The target is a phage tail protein from Pseudomonas, or possibly one domain of it.

Target sequence: MVDSRAAMTSSAHICYNSKRFSLTLSDIAKHLRENSSWHVSVTEWSGYGTVVPQLLVQTPIPFLIQIEDDPDWVPGEIQEIIEWEDLDPNSDIAQRIAQCDARLAVQSTTTDQVINDGSSITVSTLGTAIDPSNFEISDVLIVLCRKIEGVIHDCVNGGVTVR

Starting minibinder: MPRLVVEILRVSPRTYQVVARDADTGEVKGAGFVYFPEDVAPNLSEEAREALAERRPVTVVVTAEEVAVPPRRR

Predicted complex (target, then binder):
């Protein structure tokens, strides 16, 4: 039986209420450095006209963390998770989603095989299940998630949970 | 003209995860999230759009000219 965390994600969002919990990439980097031995550095994604600061976490399966808090986009999309994942709108978890207006976006940068035969190249890290034994950052992120009362959206498998 | 291999996955109702790699070396040139997949892959086929709508990953090869267009405002 596949471990649910192994099937969960090359991508997850941790949704939270920015009115109650102030969170910066510096705060996240400090938390990660204090609770793990991994190197954490700041990088940027500047592709396609947008510059987005990110943390690069050097684990055996490296991953990126960014904060998404655009008030014109993010709160509305978080509310749409209820319908998107077919949640009971009267459930406790839907009520917690209703309070969220920002999120941490976490994605793996794991490289699949690259095939270059002059006609196509395929590299895939998206939608790939991560071996649970290699995804130890989840425990550290769970501690952070509890501190900010966050709601975890597993973007690959569709699960919505609180820890 | 550098080519990029861009993988796209719809991860929430209106947000797409993107990883872009150099087609020759495999080096990650960018990774992040976009609100409009056409900002990173302007000529997606109907089949690719359907795959994204069904939360299936799409991989495309693009050139720097195809992805130099600024993100559209929606």
């Amino acid at each position: 039986m596949v471990d649910s965390r192994a099937a969960m994600t090359s991508s997850a969002h941790i949704c939270y209420n920015s009115k109650r919990f102030s969170l910066t990439l510096s705060d996240i980097a400090k938390h990660l450095r204090e609770n793990s031995s991994w190197h954490v550095s700041v990088t940027e994604w500047s592709g396609y006209g947008t510059v987005v600061p990110q943390l690069l976490v050097q684990t055996p399966i490296p991953f990126l963390i960014q904060i998404e808090d655009d008030p014109d986009w993010v709160p509305g999309e978080i509310q749409e998770i209820i319908e998107w994942e077919d949640l009971d709108p009267n459930s406790d978890i839907a009520q917690r989603i209703a309070q969220c207006d920002a999120r941490l976006a976490v994605q793996s940068t794991t490289t699949d095989q690259v095939i270059n035969d002059g006609s196509s190249i395929t590299v895939s890290t998206l939608g790939t299940a991560i071996d649970p034994s290699n995804f130890e950052i989840s425990d550290v992120l769970i501690v952070l998630c509890r501190k900010i009362e966050g709601v975890i959206h597993d973007c690959v498998n569709g699960g919505v949970t609180v820890r | 003209m550098p080519r990029l291999v861009v993988e796209i996955l719809r991860v929430s109702p209106r947000t797409y995860q993107v990883v872009a790699r150099d087609a020759d070396t495999g080096e990650v040139k960018g990774a992040g999230f976009v609100y409009f997949p056409e900002d990173v892959a302007p000529n997606l086929s109907e089949e690719a759009r359907e795959a994204l709508a069904e939360r299936r990953p799409v991989t495309v090869v693009v050139t720097a000219e195809e992805v130099a267009v600024p993100p559209r405002r929606r």

All structures and binding effects described here are predicted by computation, and none has been measured.

## Candidate 1: A31T

A31T weakens the modelled interaction. The binder's A31 lies in its third strand and hydrogen-bonds through its backbone to target Q54. Threonine's branched side chain may crowd that close approach, but the variant cannot be placed reliably enough to tell. The starting design remains the parent sequence.

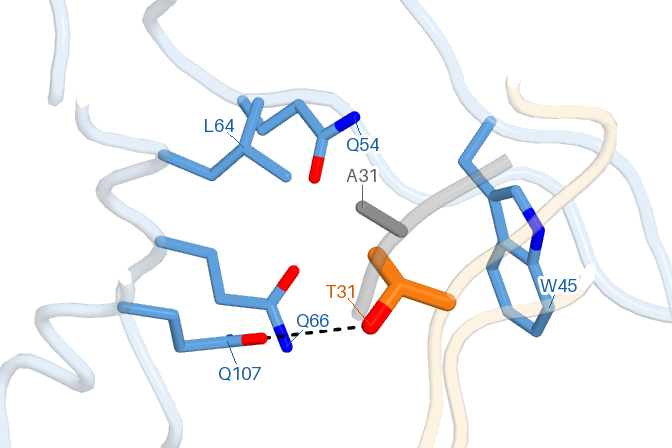
A31T near target W45, Q54 and L64, with the old side chain gray, the new one orange and target residues blue. Here and below, any dashes link polar atoms that lie close in one sampled model; the text counts only contacts that most of the models share.

## Candidate 2: R10Y+F33H

With R10Y+F33H, the modelled interface deteriorates sharply. In the parent sequence, first-strand R10 rests against target W84, and third-strand F33 covers target Q66, A105 and Q107. The more polar histidine may suit that patch poorly, but the binding mode is uncertain and either mutation could be responsible. Neither is kept.

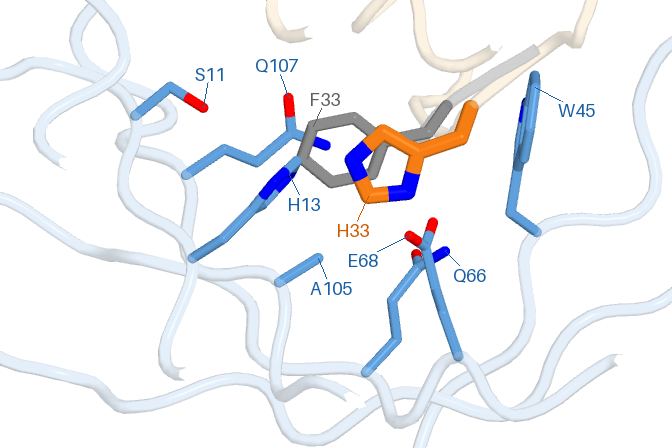
F33H near target Q66, A105 and Q107, with the variant laid onto the earlier design's pose.

## Candidate 3: Q17R

Q17R is expected to hurt badly. From the binder's second strand, Q17 hydrogen-bonds to target Q107 and lies against both it and L126. Arginine is longer and charged, and its side chain cannot accept hydrogen bonds, so it plausibly fits less well. No dependable pose emerges, and glutamine stays.

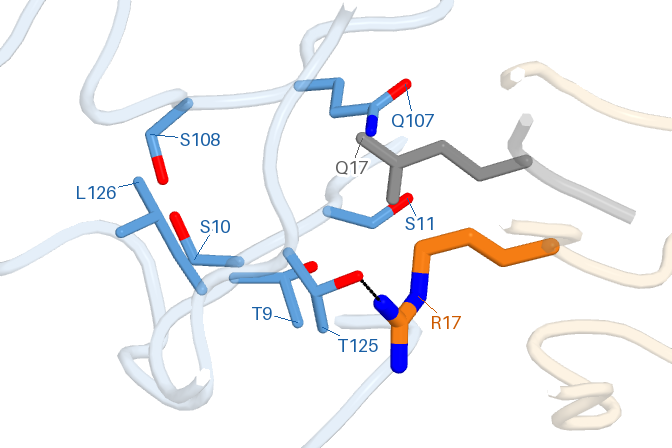
Q17R beside target Q107 and L126.

## Candidate 4: D24E

D24E leaves the modelled interaction essentially unchanged. Neither acid at this binder loop position makes lasting contact with the target. A contact appears between binder V19 and target L126 without evident benefit, and the mutation is not carried forward.

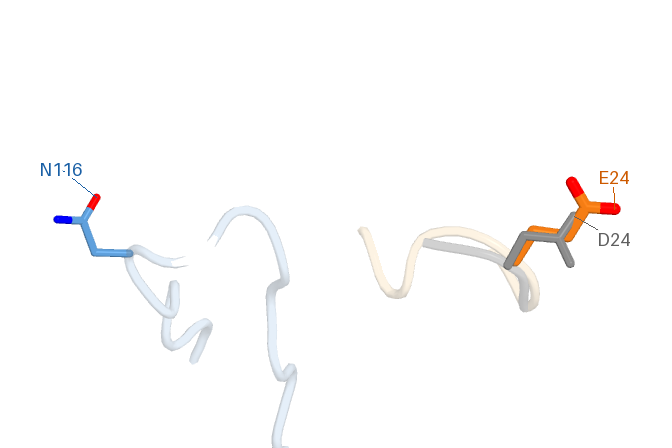
D24E with target N116.

## Candidate 5: L9F

L9F makes the modelled interaction stronger. Leucine in the binder's first strand touches target L126, whereas phenylalanine also reaches V156, suggesting that the larger ring fills this hydrophobic patch better. Elsewhere, binder R14 settles against target E77, and binder E7 loses its packing with target S124. This candidate becomes the parent sequence.

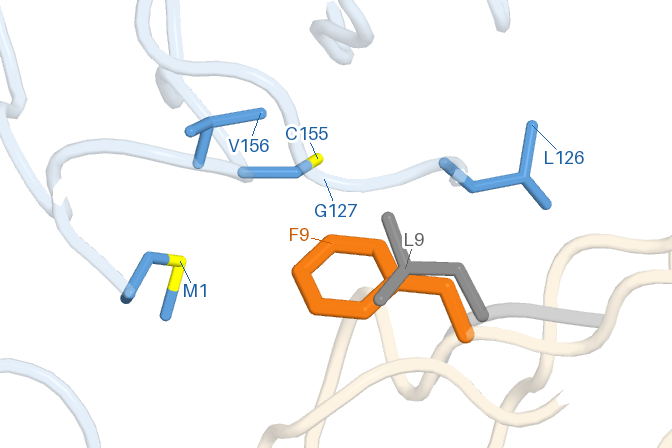
L9F among target L126, G127, C155 and V156.

## Candidate 6: N43D+R73A

After N43D+R73A, the modelled interface improves. Binder loop position 43 has no persistent target contact before or after, and R73, in the binder's tail, only grazes target D70, a contact alanine lacks. Binder T59 gains target V123, while binder V40 loses target Y48.

These changes do not explain the gain. Both mutations make the binder more negative, but their effects cannot be separated. Both enter the parent sequence.

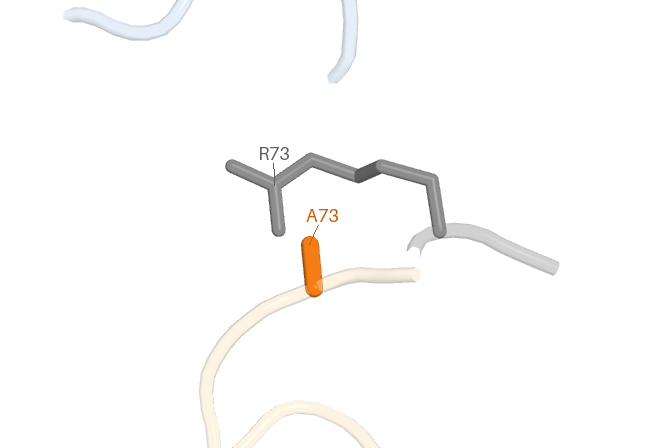
R73A, with the old binder laid onto the new pose and no target residue close enough to draw.

## Candidate 7: F9L

Under F9L, the modelled interaction gets much weaker. The restored leucine keeps target L126 but no longer reaches V156. Binder V5 and T59 also leave target V123, and binder R14 loses its packing with target E77. The ring may therefore help seat the wider interface, and F9 stays.

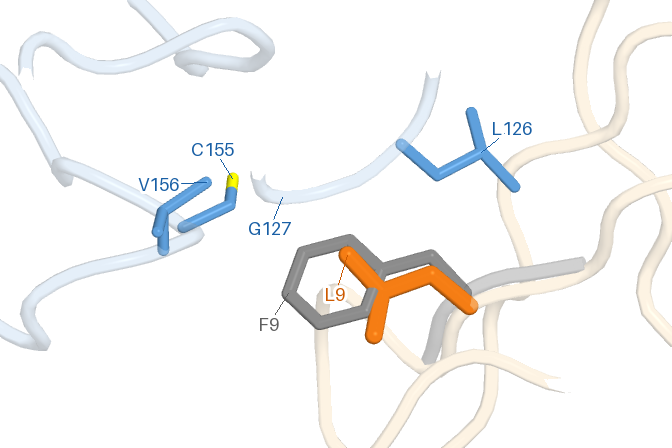
F9L near target L126 and V156.

## Candidate 8: R10M+G32R

R10M+G32R is expected to hurt considerably. Methionine removes the positive charge beside target W84, while arginine adds bulk where third-strand G32 skims target W45, Q54 and Q107. Crowding is plausible, but without a trustworthy pose or either single mutant, the cause remains open. The pair is dropped.

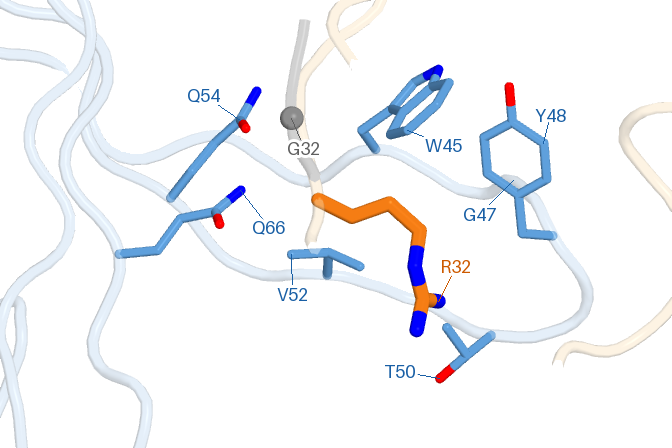
G32R near target W45, Q54 and Q66.

## Candidate 9: A31S+R55L

A31S+R55L makes the modelled interface deteriorate markedly. Serine adds a hydroxyl beside the backbone hydrogen bond to target Q54. Leucine replaces the binder's loop residue R55, which leans on target W84 and forms a salt bridge with E85, a pairing leucine cannot make. The variant's placement is unreliable and the blame cannot be divided, so the parent sequence stands.

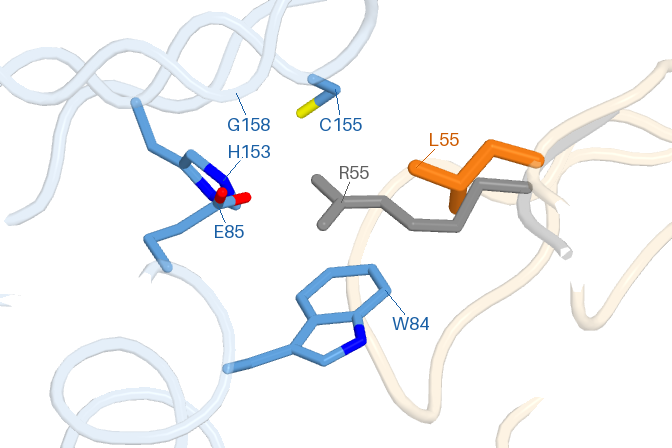
R55L near target W84 and E85, with the variant laid onto the earlier design's pose.

## Candidate 10: A48D

A48D is expected to help. Position 48, in the binder's helix, makes no sustained target contact as either alanine or aspartate. Binder T15 gains a hydrogen bond to target W73, while binder T59 loses target V123. Any benefit is presumably indirect, since the contacts do not show how aspartate produces it. A48D joins the parent sequence.

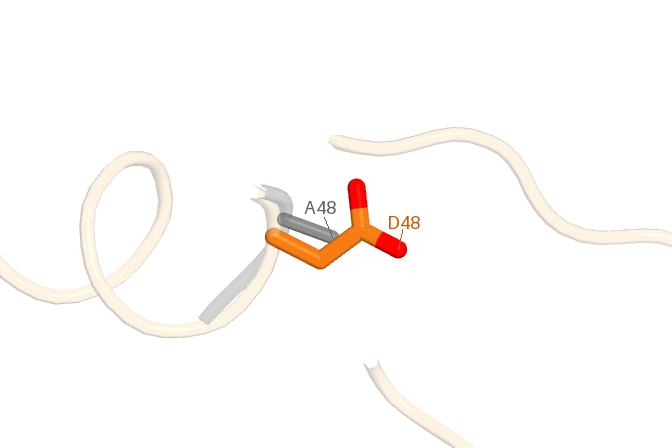
A48D, with no target residue close enough to draw.

## Candidate 11: F9L+A73R

With F9L+A73R, the modelled interaction becomes far weaker. Binder F9 now sits against target G127 and V156, whereas leucine holds no stable contact, and the restored arginine merely brushes target D70. Binder L4, V67 and V69 gain contacts with target Y48, but the hydrogen bond from binder T15 to target W73 disappears.

F9L alone was already costly in candidate 7, so A73R need not be at fault. Neither is kept.

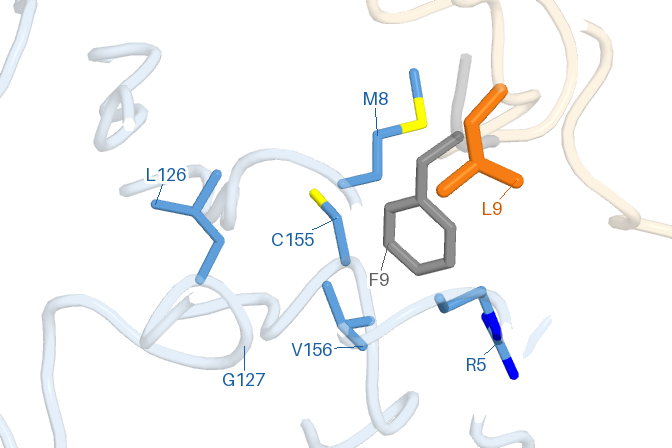
F9L near target L126, G127 and V156.

## Candidate 12: A31Q

A31Q causes the modelled interface to deteriorate severely. Glutamine reaches target W45 and L64, but the backbone hydrogen bond to target Q54 is gone, as are those from binder R14 and T15 to target W73. New contacts with target Y48 and C155 do not compensate. As with threonine, a larger side chain seems to disturb the strand's close fit, and alanine is retained.

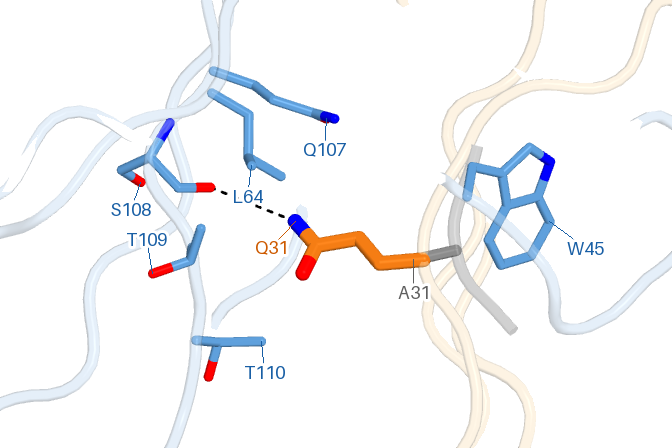
A31Q beside target W45 and L64.

## Candidate 13: F9L

F9L, this time with D48 present and A73 intact, is expected to hurt greatly. Leucine touches target L126 instead of G127 and V156. Binder R14 and T15 lose their hydrogen bonds to target W73, and binder F33 leaves target E68. The ring again appears to support distant contacts, and it stays.

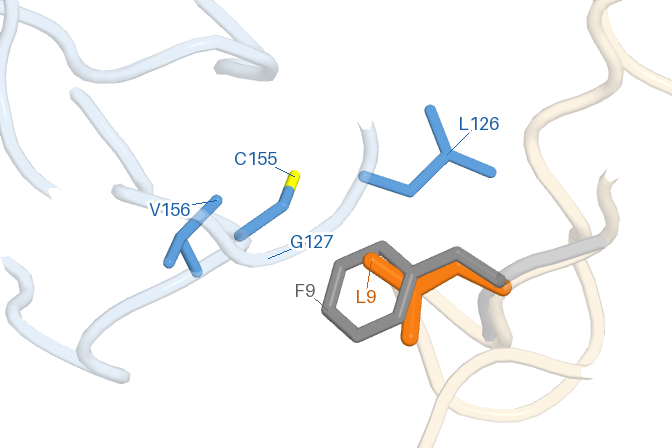
F9L among target L126, G127 and V156.

## Candidate 14: R55I

R55I leaves the modelled interaction substantially weaker. Isoleucine still touches target W84, but the salt bridge to E85 is lost and the binder shifts. Binder R14 gains a salt bridge with target E77, yet binder E7 and F9 lose target L126 and V156, respectively.

This single mutation suggests that hydrophobic contact at position 55 is not enough without the charge pairing. R55 is retained.

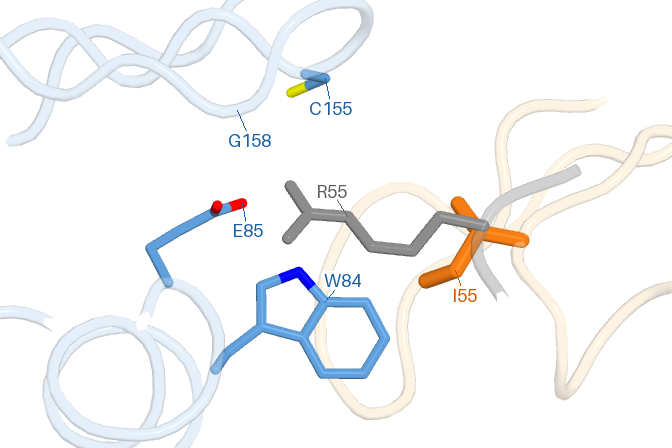
R55I beside target W84 and E85.

## Candidate 15: E27F+R55M

Following E27F+R55M, the modelled interface deteriorates steeply, and no convincing pose is found. Binder loop residue E27 had no regular target contact. Methionine resembles arginine's flexible stem but cannot form a salt bridge with target E85. That fits the isoleucine result, although E27F may also contribute. Both are discarded.

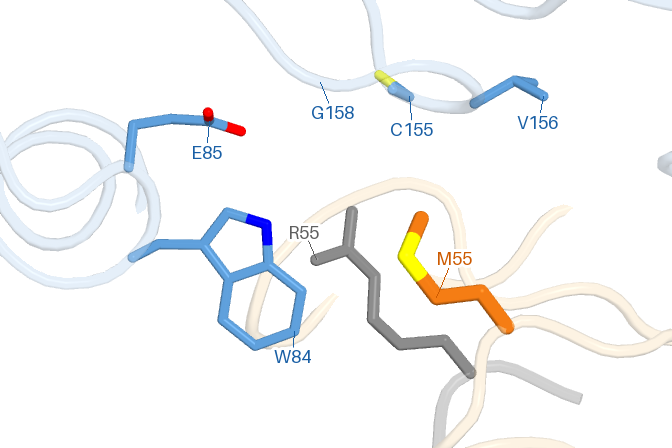
R55M near target W84 and E85.

## Candidate 16: R55E+A68H

R55E+A68H is expected to hurt heavily. Glutamate would set a negative charge beside target E85, while histidine enlarges a binder tail residue that lightly touches target W45, S46 and G47. Repulsion is a reasonable inference, but the pose is uncertain and A68H is not tested alone. The parent sequence is unchanged.

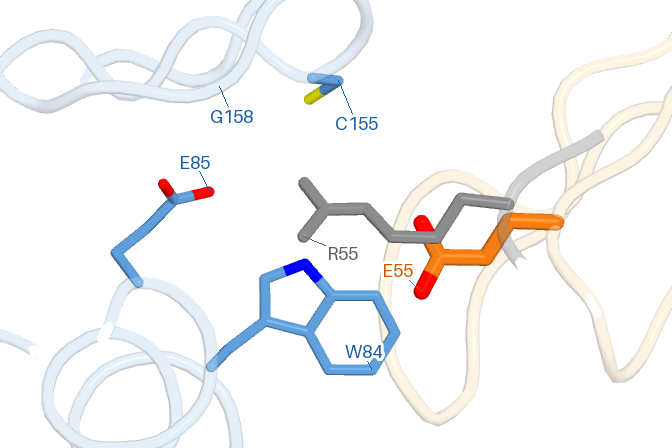
R55E near target W84 and E85.

## The final design and what the target favors

The best design is candidate 10, which carries L9F+N43D+A48D+R73A. Its modelled interaction is far stronger than that of the start, and its interface is predicted with confidence.

Final sequence: MPRLVVEIFRVSPRTYQVVARDADTGEVKGAGFVYFPEDVAPDLSEEDREALAERRPVTVVVTAEEVAVPPRAR

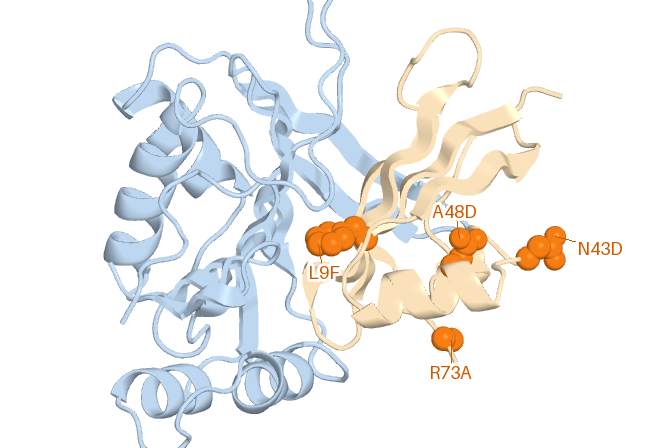
The whole final complex, with the target pale blue, the binder pale orange and side chains that differ from the start as orange spheres.

The predictions favor phenylalanine over leucine at binder position 9, against target G127 and V156. They favor a small alanine at 31, whose backbone bonds to target Q54, glutamine at 17 against target Q107 and L126, and arginine at 55 to touch target W84 and pair with E85.

Binder residues 12 to 15 also carry the modelled interface, with hydroxyls on S12 and T15 bonding to target E77 and R14 pairing with target E80, though none was varied. Binder R10, G32 and F33 seem worth preserving, but were changed only alongside other residues. Aspartates at 43 and 48 and alanine at 73 are tolerated or helpful for unclear reasons, and only A48D was tested alone.

The predictions argue against shrinking the binder's F9 to leucine, enlarging A31, putting arginine at 17, or removing the positive charge at 55.